# Shaping a minibinder against a butyrophilin-like protein

The target was a butyrophilin subfamily 1 member A1-like protein from Archelosauria, possibly a single domain of it. Its binding site spanned several strands and their connecting loops, where exposed aromatic side chains lay among acidic and basic ones.

Target sequence: SCREDMTLDPDTAHPELVLSEDGKTLRQTNTRQDLPDNPERFDTWLCMLGREGFTSRRHWWEVQVGEGRWWAVGVARESVSRKGVIIFSPEEGVWGVRRWVGHYEALAAPDRTPLSLDRVPSRVGVYLDCTLGQVSFLDADTRALIFTFSPASFAGGRIRPWFLVEFGEIRLSRSQ

The starting minibinder had 65 residues: MKETVKTLEKLLKMAENDDPDALEELKKFAEELDESKYTRPDLIYIDEFISDILAIIRENQKKKQ

Structure prediction before any mutation:
């Protein structure tokens, strides 16, 4: 099927992020782990990438955000910057949506796009079409569209799931 | 809202002074935040303030590495 059974890539994880044994739960902790400062590891923002990378065709996965109030989900180019303070946007190679307590927004450029949602989603579906250059976000329970990036310039590069979490956790789920 | 802004200003000063407790105190504030007590514009203001504080804290932590 077109649904992805994703796991998280611990080699990319910020040192304050703990990954569960099954590779599916990403949790913020107050203590930096003693991890290598390898080139692929995020060192400032609490980000991690999915293990899988895509160059073609269409892909779907679901993220359980639960009642979390401090998260972002999306996709990133393999070449996305890992080090330093980064403003996440399509120009930096990131296409995502986020929740920050008081609002939801798409991480669009030149300005973030505020989103008015009918309900608070507990599961976010991410749809990636590498061929058309499209990333769409849906409430996975109601199938209501949250936001679409189209066109998205992937520049022929490998595209990976991208996650950020503060003050809580998120979990990859299987598709329905 | 006046007391919330005072708390955020204290946290900002802690972050600017590289206080080792800044992140834990910010986490407590965020976890205890009762969004039902605020208007939507107030919550957006709070979110932006928190984001600014986090950026300072994380840059300070990185400089120590």
């Amino acid at each position: 099927s077109c649904r992805e059974d994703m796991t998280l890539d611990p080699d990319t994880a910020h040192p304050e992020l703990v990954l569960s044994e099954d590779g599916k739960t990403l949790r913020q902790t107050n203590t930096r782990q003693d991890l290598p400062d390898n080139p692929e590891r995020f060192d400032t923002w609490l980000c991690m990438l999915g293990r899988e990378g895509f160059t073609s065709r269409r892909h779907w996965w679901e993220v359980q955000v639960g009642e979390g109030r401090w998260w972002a989900v999306g996709v990133a180019r393999e070449s996305v910057s890992r080090k330093g303070v980064i403003i996440f946007s399509p120009e930096e190679g990131v296409w995502g949506v986020r929740r920050w307590v008081g609002h939801y927004e798409a991480l669009a450029a030149p300005d973030r796009t505020p989103l008015s949602l009918d309900r608070v989603p507990s599961r976010v579906g991410v749809y990636l079409d590498c061929t058309l250059g499209q990333v769409s976000f849906l409430d996975a329970d109601t199938r209501a569209l949250i936001f679409t990036f189209s066109p998205a310039s992937f520049a022929g590069g490998r595209i990976r799931p991208w996650f950020l979490v503060e003050f809580g956790e998120i979990r990859l789920s299987r598709s329905q | 809202m006046k007391e919330t802004v005072k708390t955020l200003e204290k946290l900002l000063k802690m972050a600017e002074n590289d206080d080792p407790d800044a992140l834990e105190e910010l986490k407590k504030f965020a976890e205890e935040l009762d969004e039902s007590k605020y208007t939507r514009p107030d919550l957006i203001y709070i979110d932006e303030f928190i984001s600014d504080i986090l950026a300072i804290i994380r840059e300070n932590q990185k400089k120590k590495q």

The binder met the target through helix 2, helix 3 and the loop between them. All structures and binding outcomes here came from computational prediction, not measurement. Each variant was built on and compared with the reference, the best design up to that point.

## Helices 2 and 3 along the aromatic surface

The first variant combined L43T and S51V in helix 3 and was predicted to impair binding. Valine packed against target W45 and W100, where serine had only grazed W100, while position 43 stayed at the margin of the interface. Binder L54 lost its contact with target F167, but other contacts appeared, so the structure offered no clear explanation.

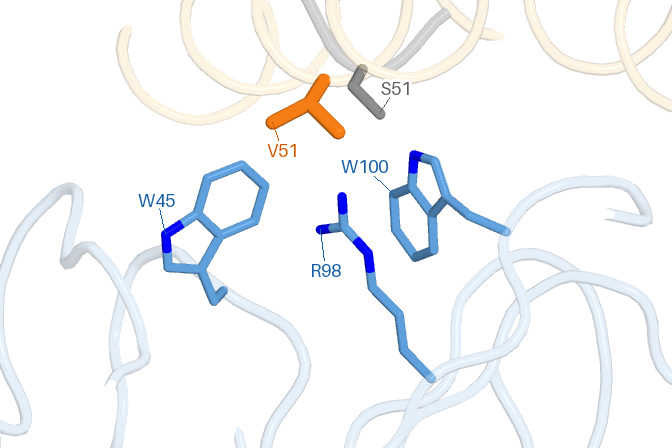
S51V with target W45, R98 and W100, showing the old side chain in gray, the new one in orange and target residues in blue. The close-ups each come from a single predicted structure, whose polar contacts are dashed; only those that persist from model to model count as bonds in the text.

K27Q, in helix 2, was predicted to be tolerated, with no real change in binding. Like lysine, glutamine hydrogen-bonded to target N30 and lay against F167, suggesting that this position did not need a positive charge. The reference kept its lysine.

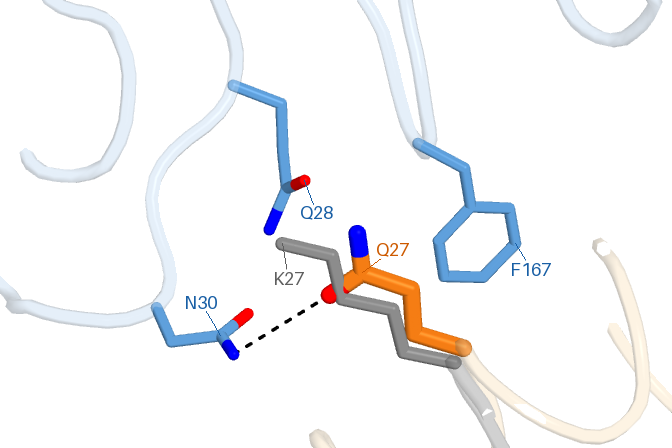
K27Q beside target Q28, N30 and F167.

Together, L43Y and R58Q in helix 3 were expected to reduce affinity. Binder R58 had formed salt bridges with target E16 and E166, which a neutral glutamine cannot make. That was a plausible cost, but the variant could not be placed reliably on the target, and this pair alone could not separate the two mutations.

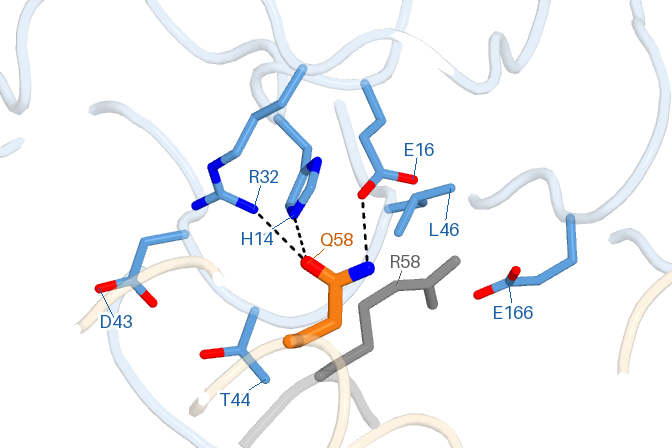
R58Q among target residues including E16, L46 and E166.

Pairing I50W with K62N, also in helix 3, was predicted to destabilize the complex severely. Binder I50 had rested against target W70, and K62 against target D43. Tryptophan may have been too bulky, or the loss of charge near D43 may have mattered, but the modelled arrangement was too uncertain to tell.

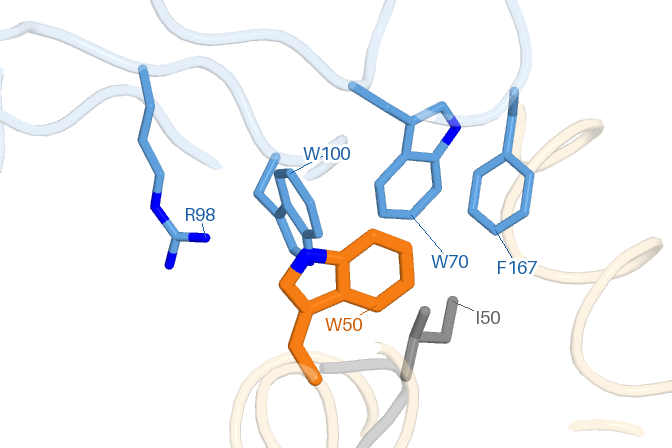
I50W overlaid on the reference pose, with target W70, R98, W100 and F167.

R40E was predicted to leave binding about the same. Early in helix 3, arginine had only brushed target G102 and H103, and glutamate likewise brushed H103. Such light contact probably explained why the charge could be reversed in this reference. The mutation was not retained.

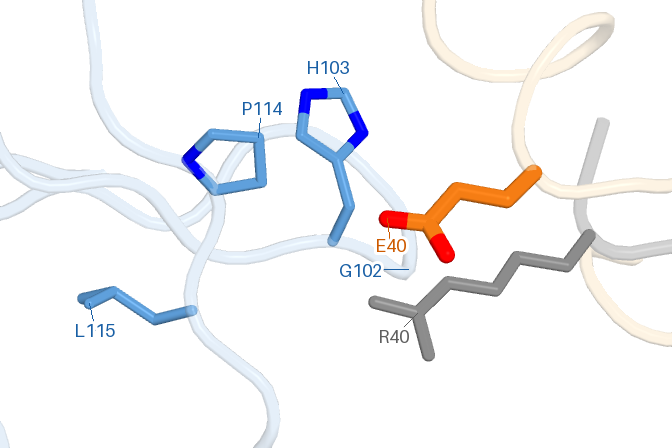
R40E near target G102, H103, P114 and L115.

In helix 2, L26M was predicted to improve binding. Leucine had packed against target F167, whereas the more flexible methionine only skimmed it. Elsewhere, binder R40 gained a salt bridge with target E105, while D47 and L54 lost some packing. The local contacts did not explain the gain, though the binder may have settled differently. This variant became the reference.

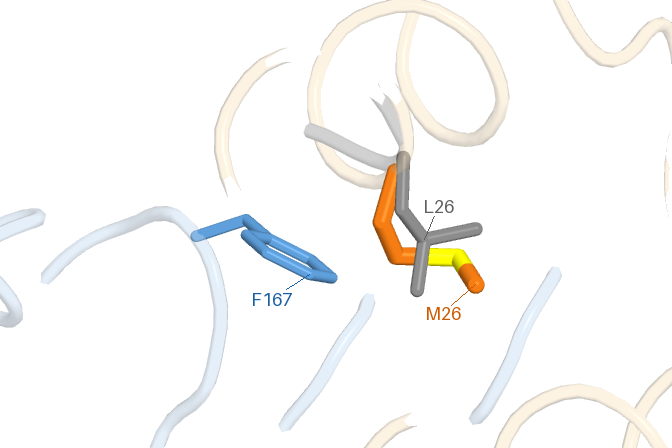
L26M next to target F167.

## Helix 3 and the charged patches

L43Y on its own was expected to enhance affinity, and it was carried forward with L26M. Leucine had scarcely reached target V101. Tyrosine spread its ring against target W100, V101, H103 and E105 and hydrogen-bonded to R98 and E105, so an aromatic ring with a polar tip appeared to suit this mixed surface. Binder L23 and M26 also gained packing against target F167 and W70, respectively. In hindsight, R58Q was the likelier liability in the earlier pair, although that variant had lacked M26.

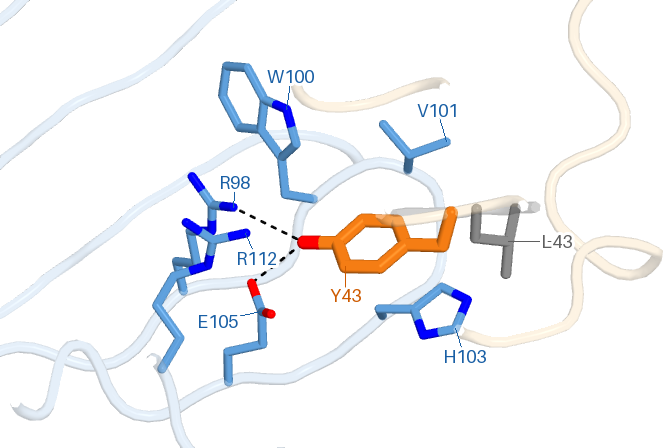
L43Y with target R98, W100, V101, H103, E105 and R112.

Farther along the helix, R58Y was predicted to be highly damaging. Tyrosine kept arginine's packing against target T44 and L46, added W45, and hydrogen-bonded to Q28 and E166. However, the salt bridges to target E16 and E166 disappeared, as did packing by binder L23 and M26. Neutral contacts seemed a poor substitute for a positive charge beside these acids.

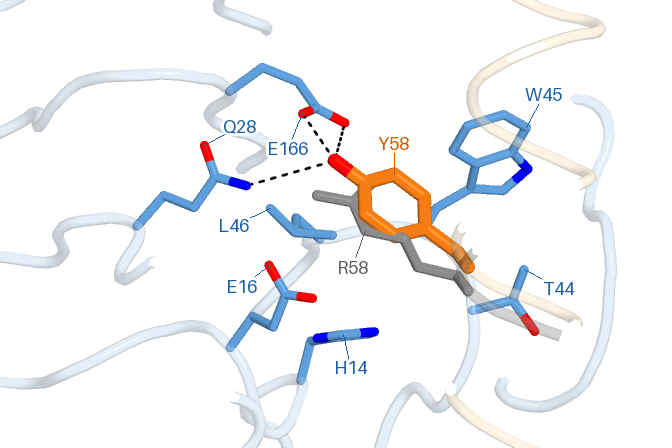
R58Y among target residues including E16, Q28, W45 and E166.

R58N was expected to reduce affinity sharply as well. The short amide formed hydrogen bonds with target H14, R32 and the backbone of D43, but it no longer engaged E16 or E166. It presumably lacked both the reach and the charge to bridge them.

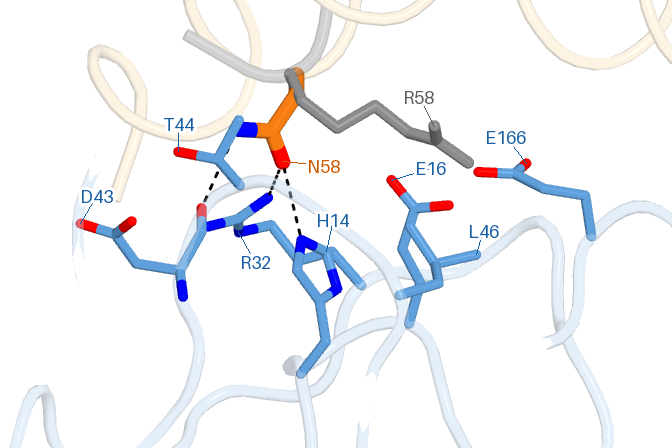
R58N with nearby target residues, including H14, E16, R32, D43 and E166.

## The connecting loop and helix 3

The loop mutation E35A was predicted to destabilize the complex. Glutamate had formed salt bridges with target R69 and R99 and hydrogen bonds with W70 and the backbone of G102. Alanine still touched target V101 and made a backbone hydrogen bond to H103, but its methyl group offered nothing to the arginines, which likely accounted for the penalty.

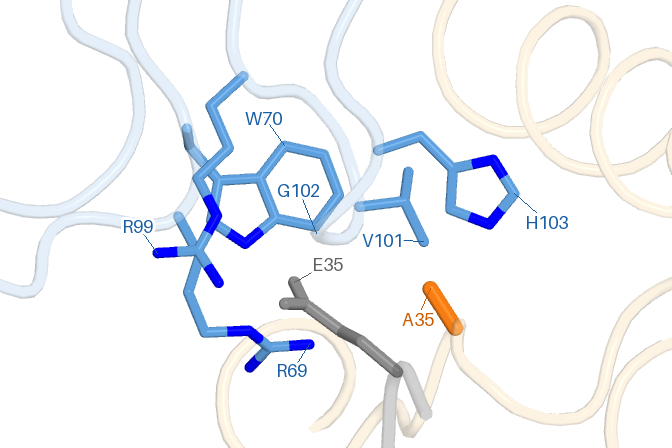
E35A with target R69, W70, R99, V101, G102 and H103.

Y43F, which removed only a hydroxyl group, was predicted to impair binding greatly. Phenylalanine packed against the same target residues as tyrosine but could not hydrogen-bond to R98 or E105. Binder D47 also ended up near the like-charged target E105, and helix 2 lost packing. The comparison suggested that much of tyrosine's value lay in its hydroxyl, which may have helped to position the whole binder.

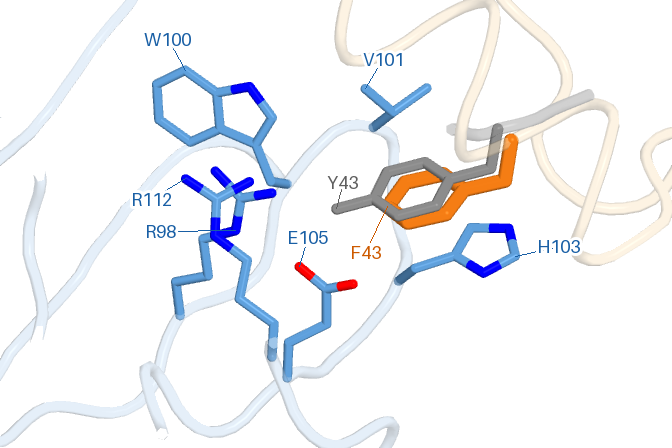
Y43F beside target R98, W100, V101, H103, E105 and R112.

R58H was predicted to destabilize the complex strongly. Histidine lay against target T44, W45 and L46 and hydrogen-bonded to E166, yet it formed neither of arginine's salt bridges. Because histidine is shorter and mostly uncharged at neutral pH, this fitted the other substitutions at position 58 in pointing to a need for a long, positive side chain.

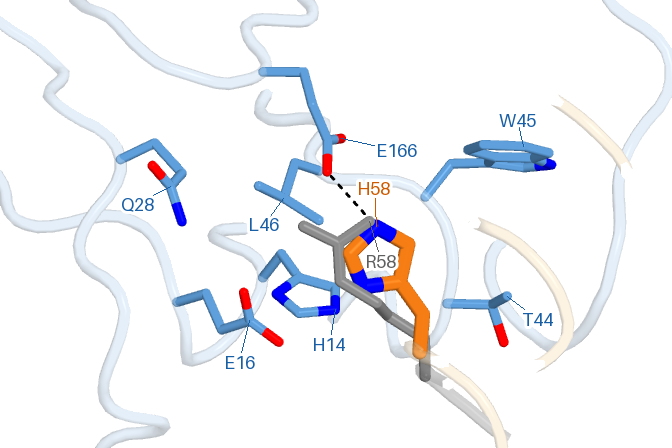
R58H among target residues including E16, T44, W45, L46 and E166.

The combination of Y43E and K62Y was expected to reduce affinity substantially. It removed the ring and hydroxyl at binder position 43, along with the lysine that formed a salt bridge with target D43 in this reference. The new glutamate might also have been repelled by target E105. No dependable pose emerged, so these explanations rested on the reference's contacts alone.

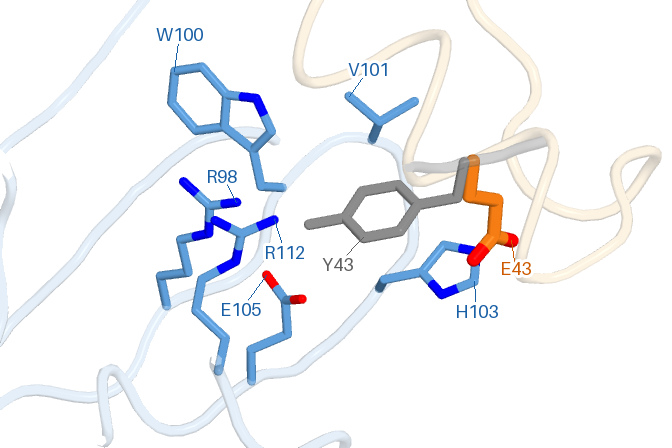
Y43E overlaid on the reference pose, with target R98, W100, V101, H103, E105 and R112.

## Hydrophobic contacts and the flanking loops

L23V in helix 2 and R40K in helix 3 were jointly predicted to be very damaging. Binder L23 had packed against target N30 and F167, while R40 had paired with target E105 and leaned on P114. Neither shorter replacement held a consistent contact, despite its similar chemistry. The earlier tolerance of R40E dated from before that salt bridge formed, so either mutation could have been responsible here.

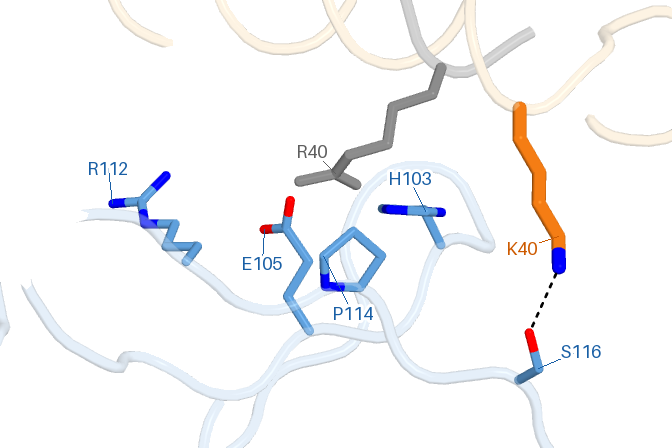
R40K near target H103, E105, R112, P114 and S116.

A variant carrying A30S in helix 2 and I50V in helix 3 was predicted to impair binding. Both positions still packed against target W70, and serine preserved alanine's contact with F167 and its backbone hydrogen bond to R69. However, binder M26 lost its packing against target W70 and F167, and binder E31 lost a backbone hydrogen bond to R69. Added polarity at position 30 or reduced bulk at position 50 may have disturbed the fit around these rings.

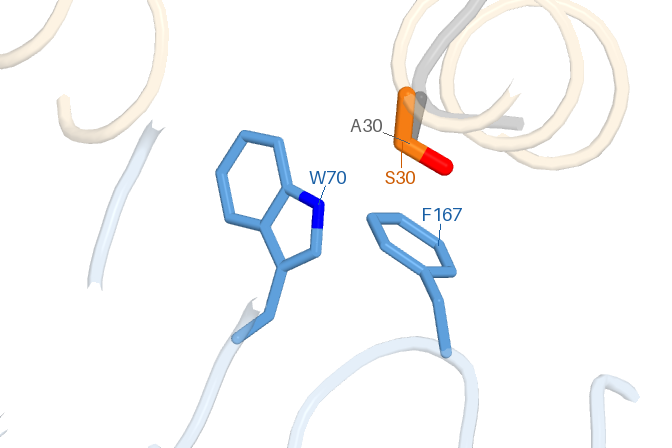
A30S with target W70 and F167.

Y38F in the loop and E59I in helix 3 were together predicted to stabilize the complex, and both were kept. Position 38 exchanged a backbone hydrogen bond to target H103 for packing against V101. Binder E59 had hydrogen-bonded to target T44 but sat near the like-charged D43, whereas isoleucine only grazed T44 and V85. Binder K62 also gained a salt bridge with target D37. Relief of repulsion and better loop packing were both plausible causes, since neither mutation was tested alone.

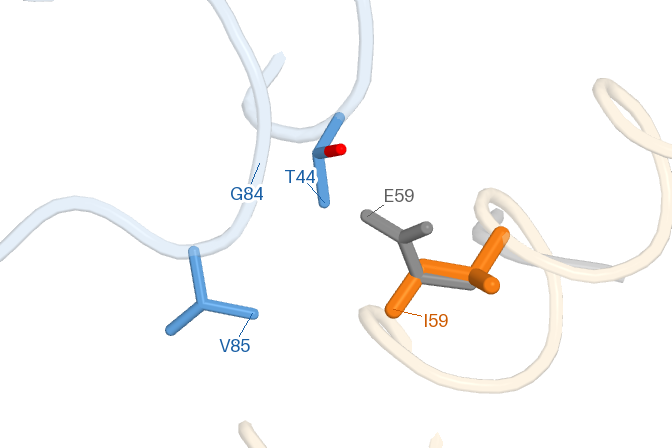
E59I beside target T44, G84 and V85.

## The whole interface

The best design overall carried L26M, Y38F, L43Y and E59I, which together were predicted to improve binding greatly over the start. Its interface was modelled with confidence.

Final sequence: MKETVKTLEKLLKMAENDDPDALEEMKKFAEELDESKFTRPDYIYIDEFISDILAIIRINQKKKQ

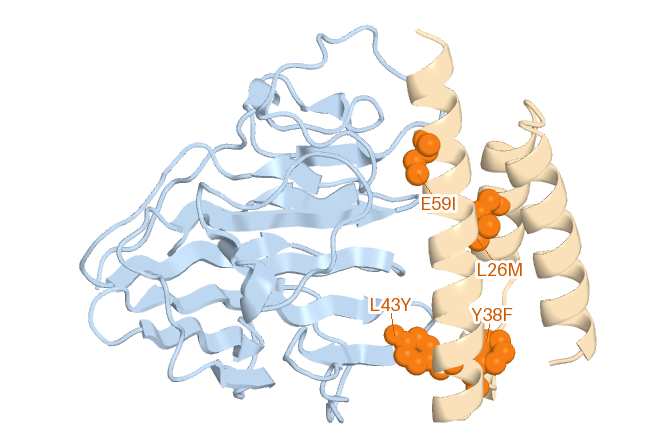
The final complex, with the target in pale blue, the binder in pale orange and side chains that differ from the start as orange spheres.

The predictions favored a binder that combined specific polar anchors with hydrophobic packing. The clearest anchors were a tyrosine at position 43, hydrogen-bonding to target R98 and E105, an arginine at 58, bridging target E16 and E166, and a glutamate at 35, facing target R69 and R99. Around target W70 and F167, they favored methionine at 26, alongside binder L23, A30 and I50. Support for those three came only from paired mutations, as it did for keeping R40 and K62 and for placing phenylalanine at 38 and an uncharged residue at 59.

The changes to avoid, according to these predictions, were removing the hydroxyl at 43 and neutralizing position 58 or 35, even when the replacement found new contacts. With less certainty, they also argued against resizing I50 or leaving an acidic side chain beside target D43.